Student: The target is a Dabb family protein from Oscillospiraceae, with this sequence: MIRHIVFWNLKEEAEGKTKEQNAAVIREGLEALVGKVDGLLMAEVRRNFNPGGMDLCLVSEFESKEALNAYQTNPLHVKVKEFVHKVVTDRAVTDCEL

The starting minibinder is: SGGEEEEEYDEESEERLQEIEEAIRFYKRLIKELKAEIKAEKKKKGKKSKREEERQRRRLAYLKEMLKEAKIALRQLERKRARALAR

Here is the predicted structure of the unmutated complex.
């Protein structure tokens, strides 16, 4: 079982929306993939409330490394990635086994 | 001739192939965009504060990692397309 953790910083405004609005779009897009993407067990996207860290955090879990790899090209996830790229400035990623 | 066999490999296979081809087009476009974004980011000139240098460094790291990932994804998708077409 794999835990996939992603942090992003968001643009202040992008796609005609504020940072908070874009964070909500990302949350809805990624959390909706649970039950639709094989091997994606959970996904939770939350806004950081502290000024010292990154803006947005995804915590997700996958059945296997193979499921995580397949996720990268899954068409539903690819659509969400397209939007994410338009609204973020930087990212940090950690993948670990459970 | 080939029409009947193509109809039997039919709607589900064609939808899957279309999805693969759409994803390929997306990653090819993304790769072009990322290369341009990296070039533009590197061209930012003038004296920079430490904060500005850090933002530029983090932005470049993001763009380069996205480019690496996009190239890997494209290769995987091209292999999937080749396997789908070989059937």
């Amino acid at each position: 079982m794999i835990r996939h953790i992603v942090f992003w910083n968001l643009k202040e405004e992008a796609e005609g929306k504020t940072k908070e609005q874009n964070a909500a779009v990302i949350r809805e897009g990624l959390e909706a993939l649970v039950g639709k993407v094989d091997g994606l067990l959970m996904a939770e996207v939350r806004r950081n409330f502290n000024p010292g860290g990154m803006d947005l955090c995804l915590v997700s879990e996958f059945e296997s490394k193979e499921a995580l790899n397949a996720y990268q090209t899954n068409p539903l996830h690819v659509k969400v990635k397209e939007f994410v790229h338009k609204v973020v400035t930087d990212r940090a990623v950690t993948d670990c086994e459970l | 001739s080939g029409g009947e066999e193509e109809e039997e490999y039919d709607e589900e296979s064609e939808e899957r192939l279309q999805e693969i081809e759409e994803a390929i087009r997306f990653y090819k476009r993304l790769i072009k965009e990322l290369k341009a974004e990296i070039k533009a980011e590197k061209k930012k000139k003038g004296k920079k504060s430490k904060r500005e240098e850090e933002r530029q460094r983090r932005r470049l790291a993001y763009l380069k990692e996205m480019l690496k990932e996009a190239k890997i994804a494209l290769r995987q998708l091209e292999r999937k397309r080749a396997r789908a077409l070989a059937r």

Tutor: Every structure and binding outcome we discuss comes from computational prediction rather than measurement.

Student: What happens with E21R+E33L in the binder's first helix?

Tutor: That gives a large predicted loss. Neither Glu21 nor Glu33 has a steady contact with the target, yet the new design cannot be placed on it with confidence. The contacts don't explain why, and the starting sequence remains our working design.

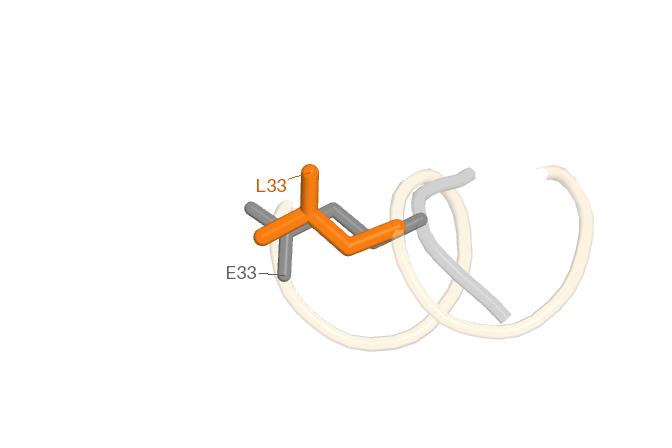
Position 33, with no target residue near enough to draw, shows E33L overlaid on the earlier pose; close-ups use gray for old side chains, orange for new and blue for target residues. These views use one predicted model apiece and draw its polar contacts as dashes; the text counts only contacts that most of the models share.

Student: How about M66I, in the second helix?

Tutor: It ranks far lower. The binder's Met66 only grazes the target's Arg91, and with isoleucine there is no reliable pose. A side chain branched close to the backbone may fit poorly where flexible methionine sits, but that is an inference.

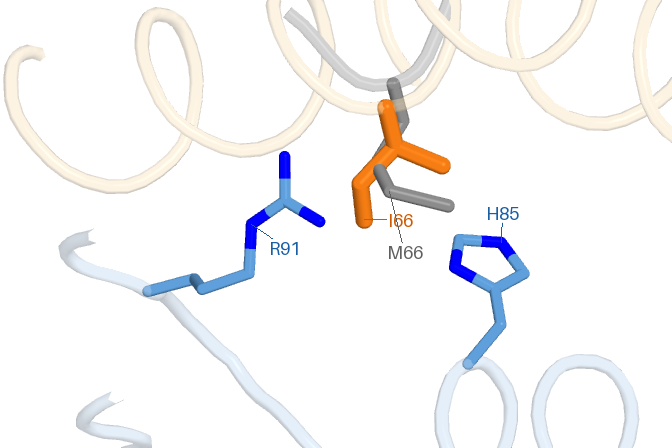
M66I is overlaid on the earlier pose, beside target His85 and Arg91.

Student: And E33L by itself?

Tutor: The modelled interface deteriorates sharply, again leaving no trustworthy pose. So this substitution is enough for a large loss without E21R, even though the binder's Glu33 has no steady partner on the target.

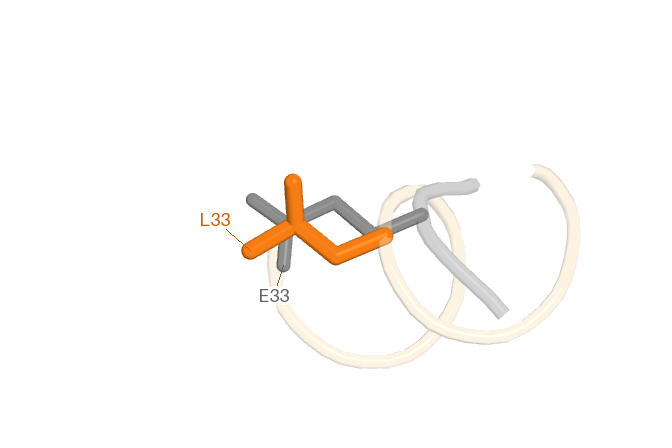
E33L is overlaid on the earlier pose, with no target residue close enough to show.

Student: E69D keeps the charge and shortens the side chain. How does it fare?

Tutor: It is expected to reduce affinity greatly. The binder's Asp69 still forms the salt bridge that Glu69 makes with target Arg91. Further along the second helix, however, Arg58 stops packing against target Asp90, and Arg59 loses its hydrogen bond to the backbone of target Val88. Perhaps keeping the bridge with a shorter side chain pulls the helix out of position.

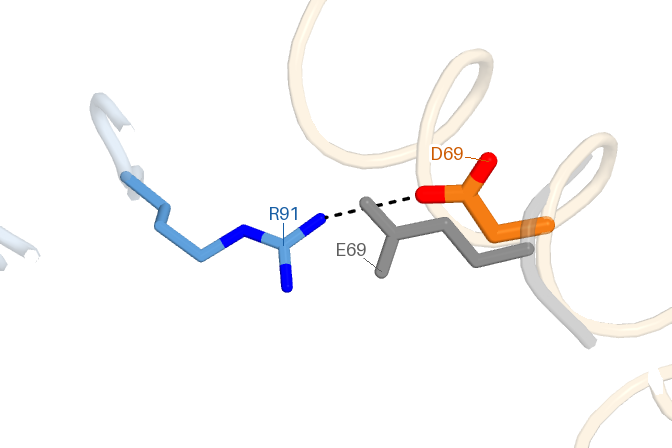
E69D is shown with target Arg91.

Student: What about L30Y+E33L?

Tutor: The ranking is essentially unchanged, so we keep the working design. The binder's Tyr30 lies against target His85, as Leu30 does, while Leu33 just brushes that histidine. Binder Met66 also comes to pack on target Arg91. Since E33L alone is so costly, tyrosine at 30 appears to compensate for it.

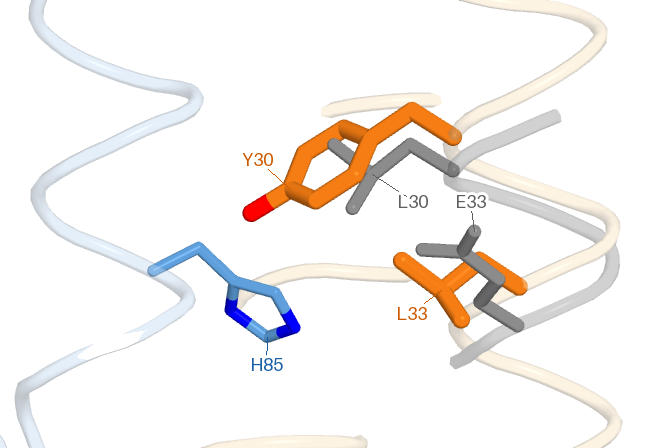
L30Y+E33L is shown with target His85.

Student: What does Y62M do?

Tutor: This design ranks lower. Tyr62, in the binder's second helix, hydrogen-bonds to target His85 and packs against His85, Val88, Thr89, Asp90 and Arg91. Methionine keeps only the Arg91 contact. The binder's first helix picks up contacts with target Val78, Lys81 and His85, but binder Glu37 loses its bond to His85 and Arg58 its packing on Asp90. A broad ring with a hydroxyl seems better suited to spanning the target's helix and strand.

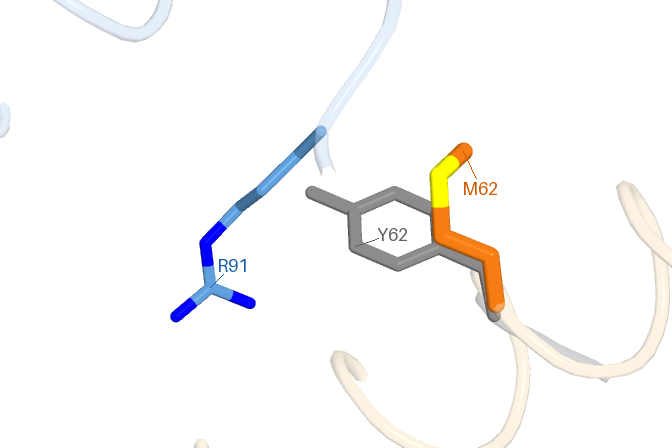
Y62M is shown near target Arg91, with the old binder overlaid on the new pose.

Student: And E19D+E37R?

Tutor: The predicted loss is large, and no dependable pose emerges. In the working design's first helix, Glu19 rests on target Pro75 and Glu37 hydrogen-bonds to target His85. Shortening one and reversing the charge of the other could disturb both contacts, but their effects can't be separated here.

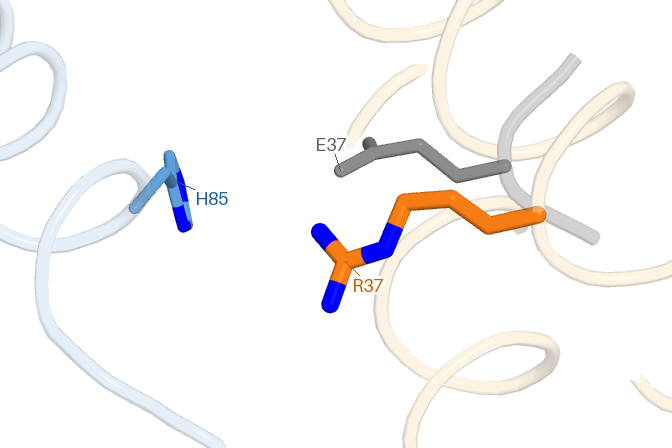
E37R is shown with target His85.

Student: How does M66L compare?

Tutor: The modelled interface deteriorates, though less than with isoleucine. Binder Leu66 packs on target His85, in place of methionine's light touch on Arg91, and binder Lys80 gains a hydrogen bond to target Thr73. But binder Arg58 leaves target Asp90, and Arg59 loses its bond to the target's Val88 backbone. Both branched hydrophobic residues seem a poor match for this spot.

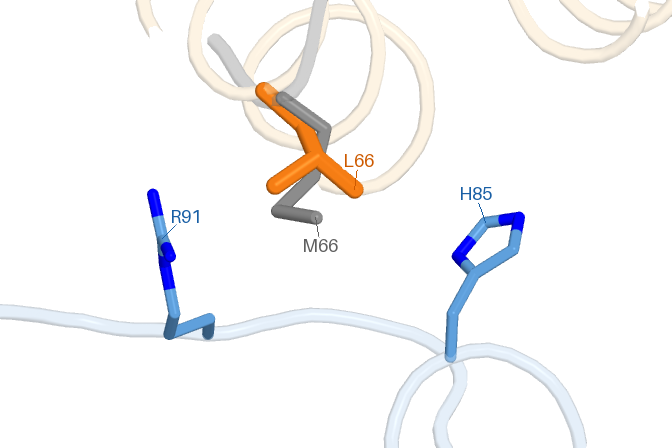
M66L is shown with target His85 and Arg91.

Student: What about K48M, in the loop between the binder's helices?

Tutor: It makes no real difference to the ranking. Neither lysine nor methionine holds a contact with the target there, and we leave it out.

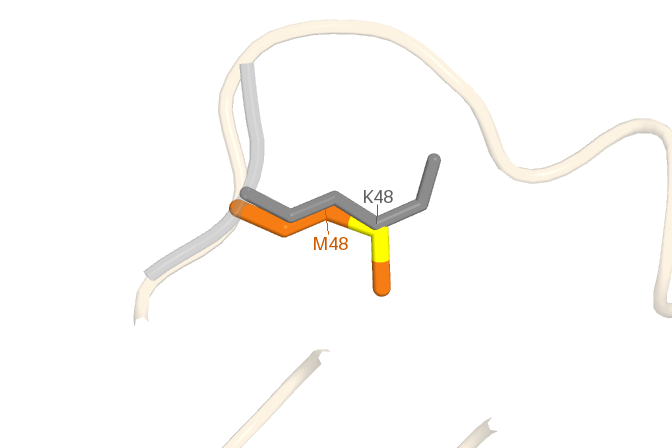
K48M is shown with no target residue in drawing range.

Student: What comes of E37H?

Tutor: It ranks far below the working design. Binder Glu37 hydrogen-bonds to target His85, whereas the histidine version has no convincing pose. A carboxylate is a good acceptor for a histidine's ring NH, and the loss of that pairing could also contribute to the result with E37R.

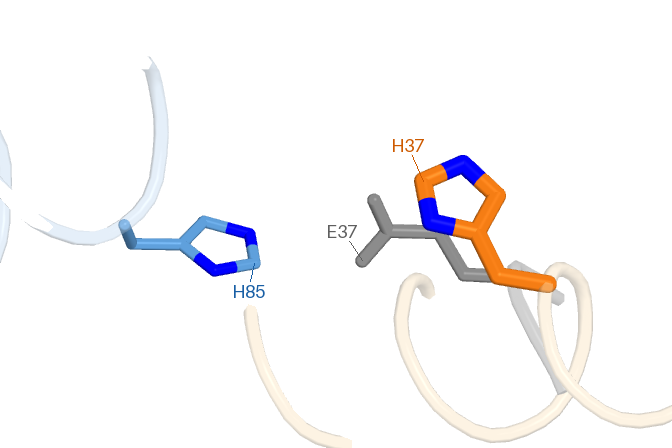
E37H is shown with target His85.

Student: And A23V+L30Y?

Tutor: Here there is a large predicted gain, and this becomes the working design. In the binder's first helix, Ala23 has no steady contact, but Val23 packs against target Thr73 and Pro75. Tyr30 covers target Lys81 as well as the His85 that leucine reaches. Binder Met66 settles onto target Arg91, while binder Tyr27 gives up its hydrogen bond to Lys81. The larger side chains probably fill space along the target's helix, though neither appears alone, so the credit goes to the pair.

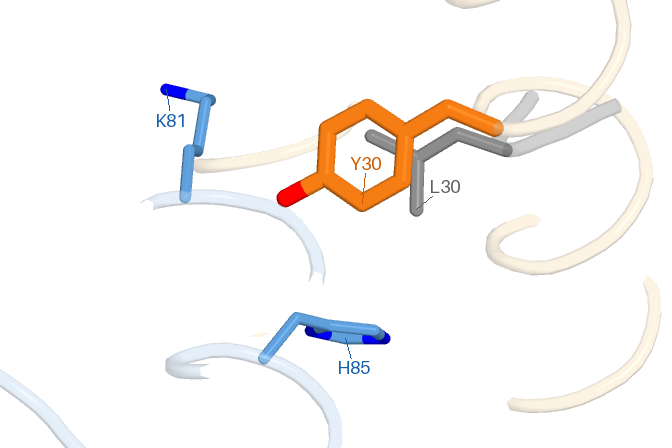
L30Y is shown with target Lys81 and His85.

Student: What happens if we add E19I+E65M?

Tutor: That design ranks lower. Binder Ile19 packs on target Pro75 just as Glu19 does. In the second helix, Glu65 lightly touches target Arg91, while Met65 has no steady contact. Removing a negative charge near that arginine may matter, but the contacts change little and don't show which substitution is responsible.

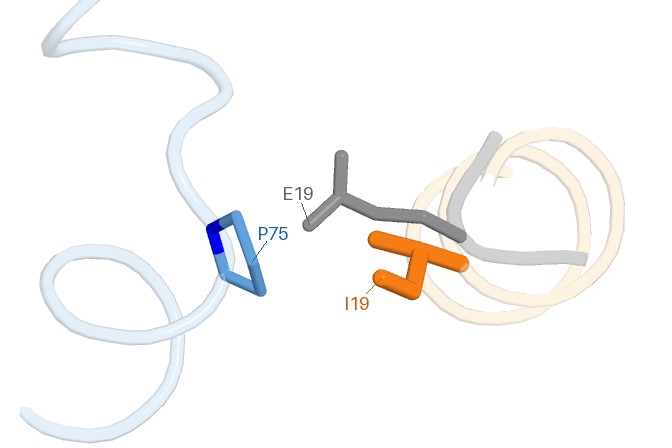
E19I is shown with target Pro75.

Student: What about M66E?

Tutor: It is expected to enhance affinity, and it joins A23V and L30Y in the working design. Where binder Met66 simply packs on target Arg91, Glu66 forms salt bridges with both Lys81 and Arg91. Binder Tyr30 also gains a hydrogen bond to target His85, although Tyr62 no longer packs on target Thr89. Two positive neighbours plausibly favor an acid here, and isoleucine and leucine, seen in the starting background, offer them no matching charge.

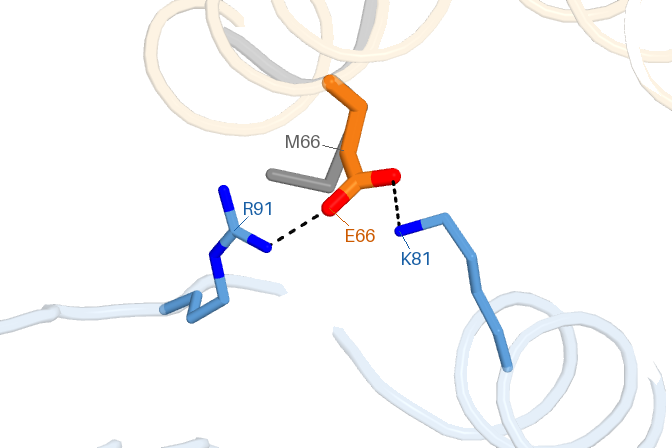
M66E is shown with target Lys81 and Arg91.

Student: How does E7A fare?

Tutor: The modelled interface holds about level. This position, early in the binder's first helix, has no steady target contact with either side chain, and the working design keeps Glu7.

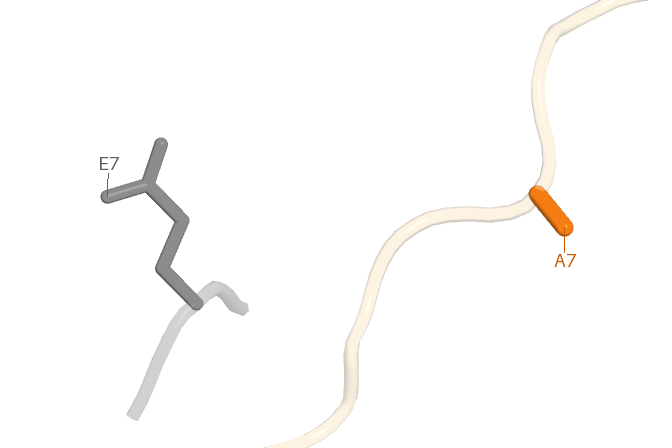
E7A is shown with the old binder overlaid on the new pose and no target residue near enough to draw.

Student: And Y27Q?

Tutor: The result is a predicted loss. Binder Tyr27 hydrogen-bonds to the backbone of target Gln72 and packs against Val78, but glutamine only skims those two residues. Binder Tyr30 also loses its packing on target Lys81. Glutamine can make hydrogen bonds, yet it apparently lacks the reach and flat nonpolar surface needed here.

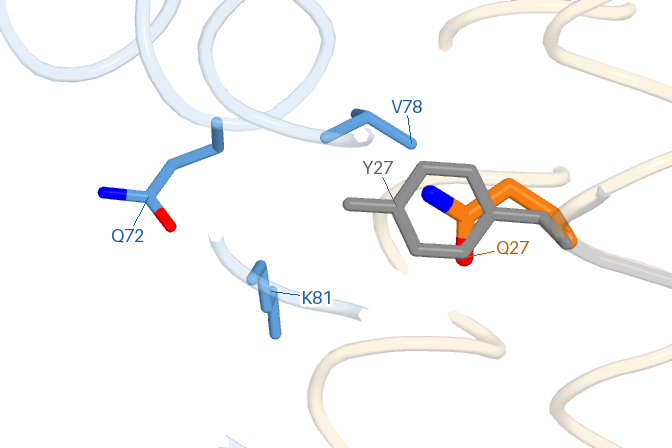
Y27Q is shown with target Gln72, Val78 and Lys81.

Student: What does L34K+A73M do?

Tutor: The modelled interface deteriorates badly. Leu34, in the binder's first helix, makes only glancing contact with target His85, while Lys34 packs on it and hydrogen-bonds to it. In the second helix, Ala73 grazes target Thr73, while Met73 packs on both Gln72 and Thr73. However, the binder's Tyr30 and Tyr62 both lose their hydrogen bonds to His85, and Tyr62 loses its packing there too. Lysine may compete for the histidine, or methionine may shift the helix; either way, the new contacts come at the expense of existing ones.

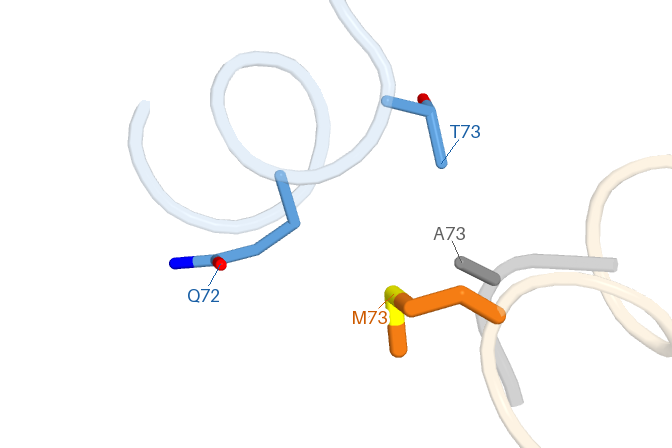
A73M is shown with target Gln72 and Thr73.

Student: What about reversing a charge with E53R?

Tutor: The design ranks about the same. Position 53, in the binder's second helix, makes no lasting target contact with either charge, so we retain glutamate.

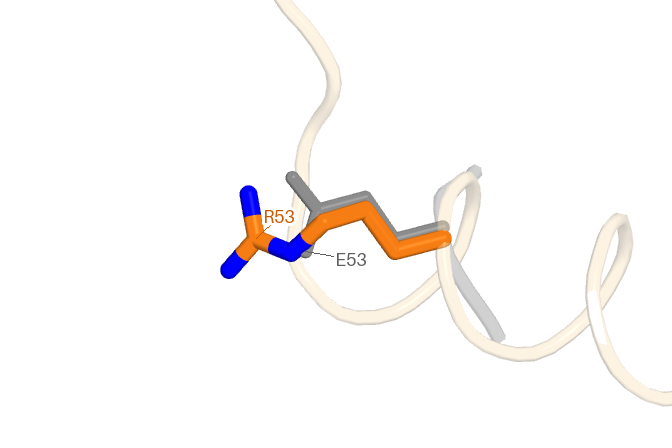
E53R is shown with no target residue close enough to include.

Student: And E5G+K43A?

Tutor: There is no appreciable predicted change. These positions lie near opposite ends of the binder's first helix, and neither engages the target steadily before or after. The working design stays as it is.

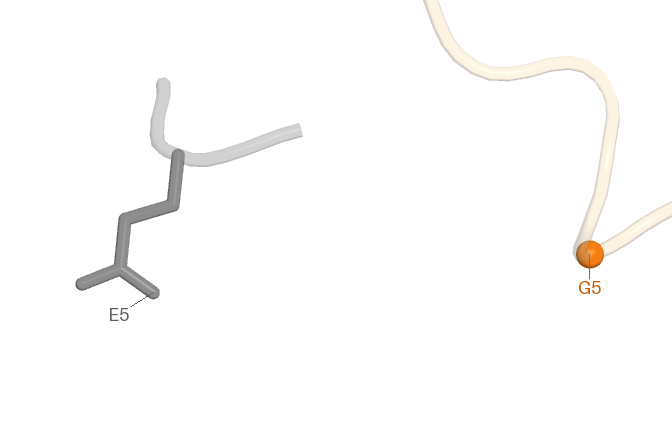
E5G is shown with the old binder overlaid on the new pose and no target residue in drawing range.

Student: Which design comes out best overall?

Tutor: The one carrying A23V+L30Y+M66E. It ranks far higher than the start, and its interface is predicted with confidence. Its sequence is: SGGEEEEEYDEESEERLQEIEEVIRFYKRYIKELKAEIKAEKKKKGKKSKREEERQRRRLAYLKEELKEAKIALRQLERKRARALAR

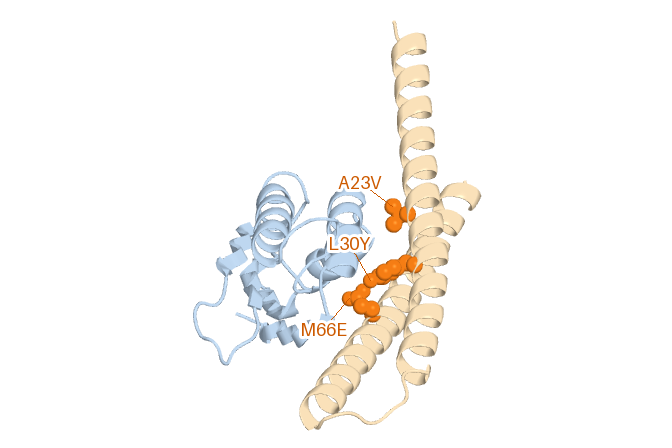
The final complex shows the target in pale blue and the binder in pale orange, with side chains that differ from the start as orange spheres.

Student: So what does this target want from a binder?

Tutor: The predictions favor close packing along the target's helix. From the binder's first helix, Val23 fits against Thr73 and Pro75, Tyr27 covers Val78 and bonds to the Gln72 backbone, and Tyr30 lies over Lys81 and His85. Binder Phe26 on target Val78 and Glu82, and the salt bridge from binder Arg29 to Glu82, also belong to that surface, though neither position is varied here.

Target His85 is a hub, hydrogen-bonded by the binder's Tyr30, Glu37 and Tyr62, with Tyr62 also reaching across to the target's strand. Acids are favored beside the target's positive charges: binder Glu66 for Lys81 and Arg91, and Glu69, at its full length, for Arg91. Binder Arg58 and Arg59 hold the stretch from target Val88 to Asp90.

The predictions argue against branched hydrophobic residues at binder position 66, replacing Tyr27, Glu37 or Tyr62, shortening Glu69, and adding bulk that displaces the tyrosines from target His85. Substitutions at binder positions 5, 7, 43, 48 and 53 change little, but E33L without Tyr30 shows that a residue with no steady contact can still be costly to replace.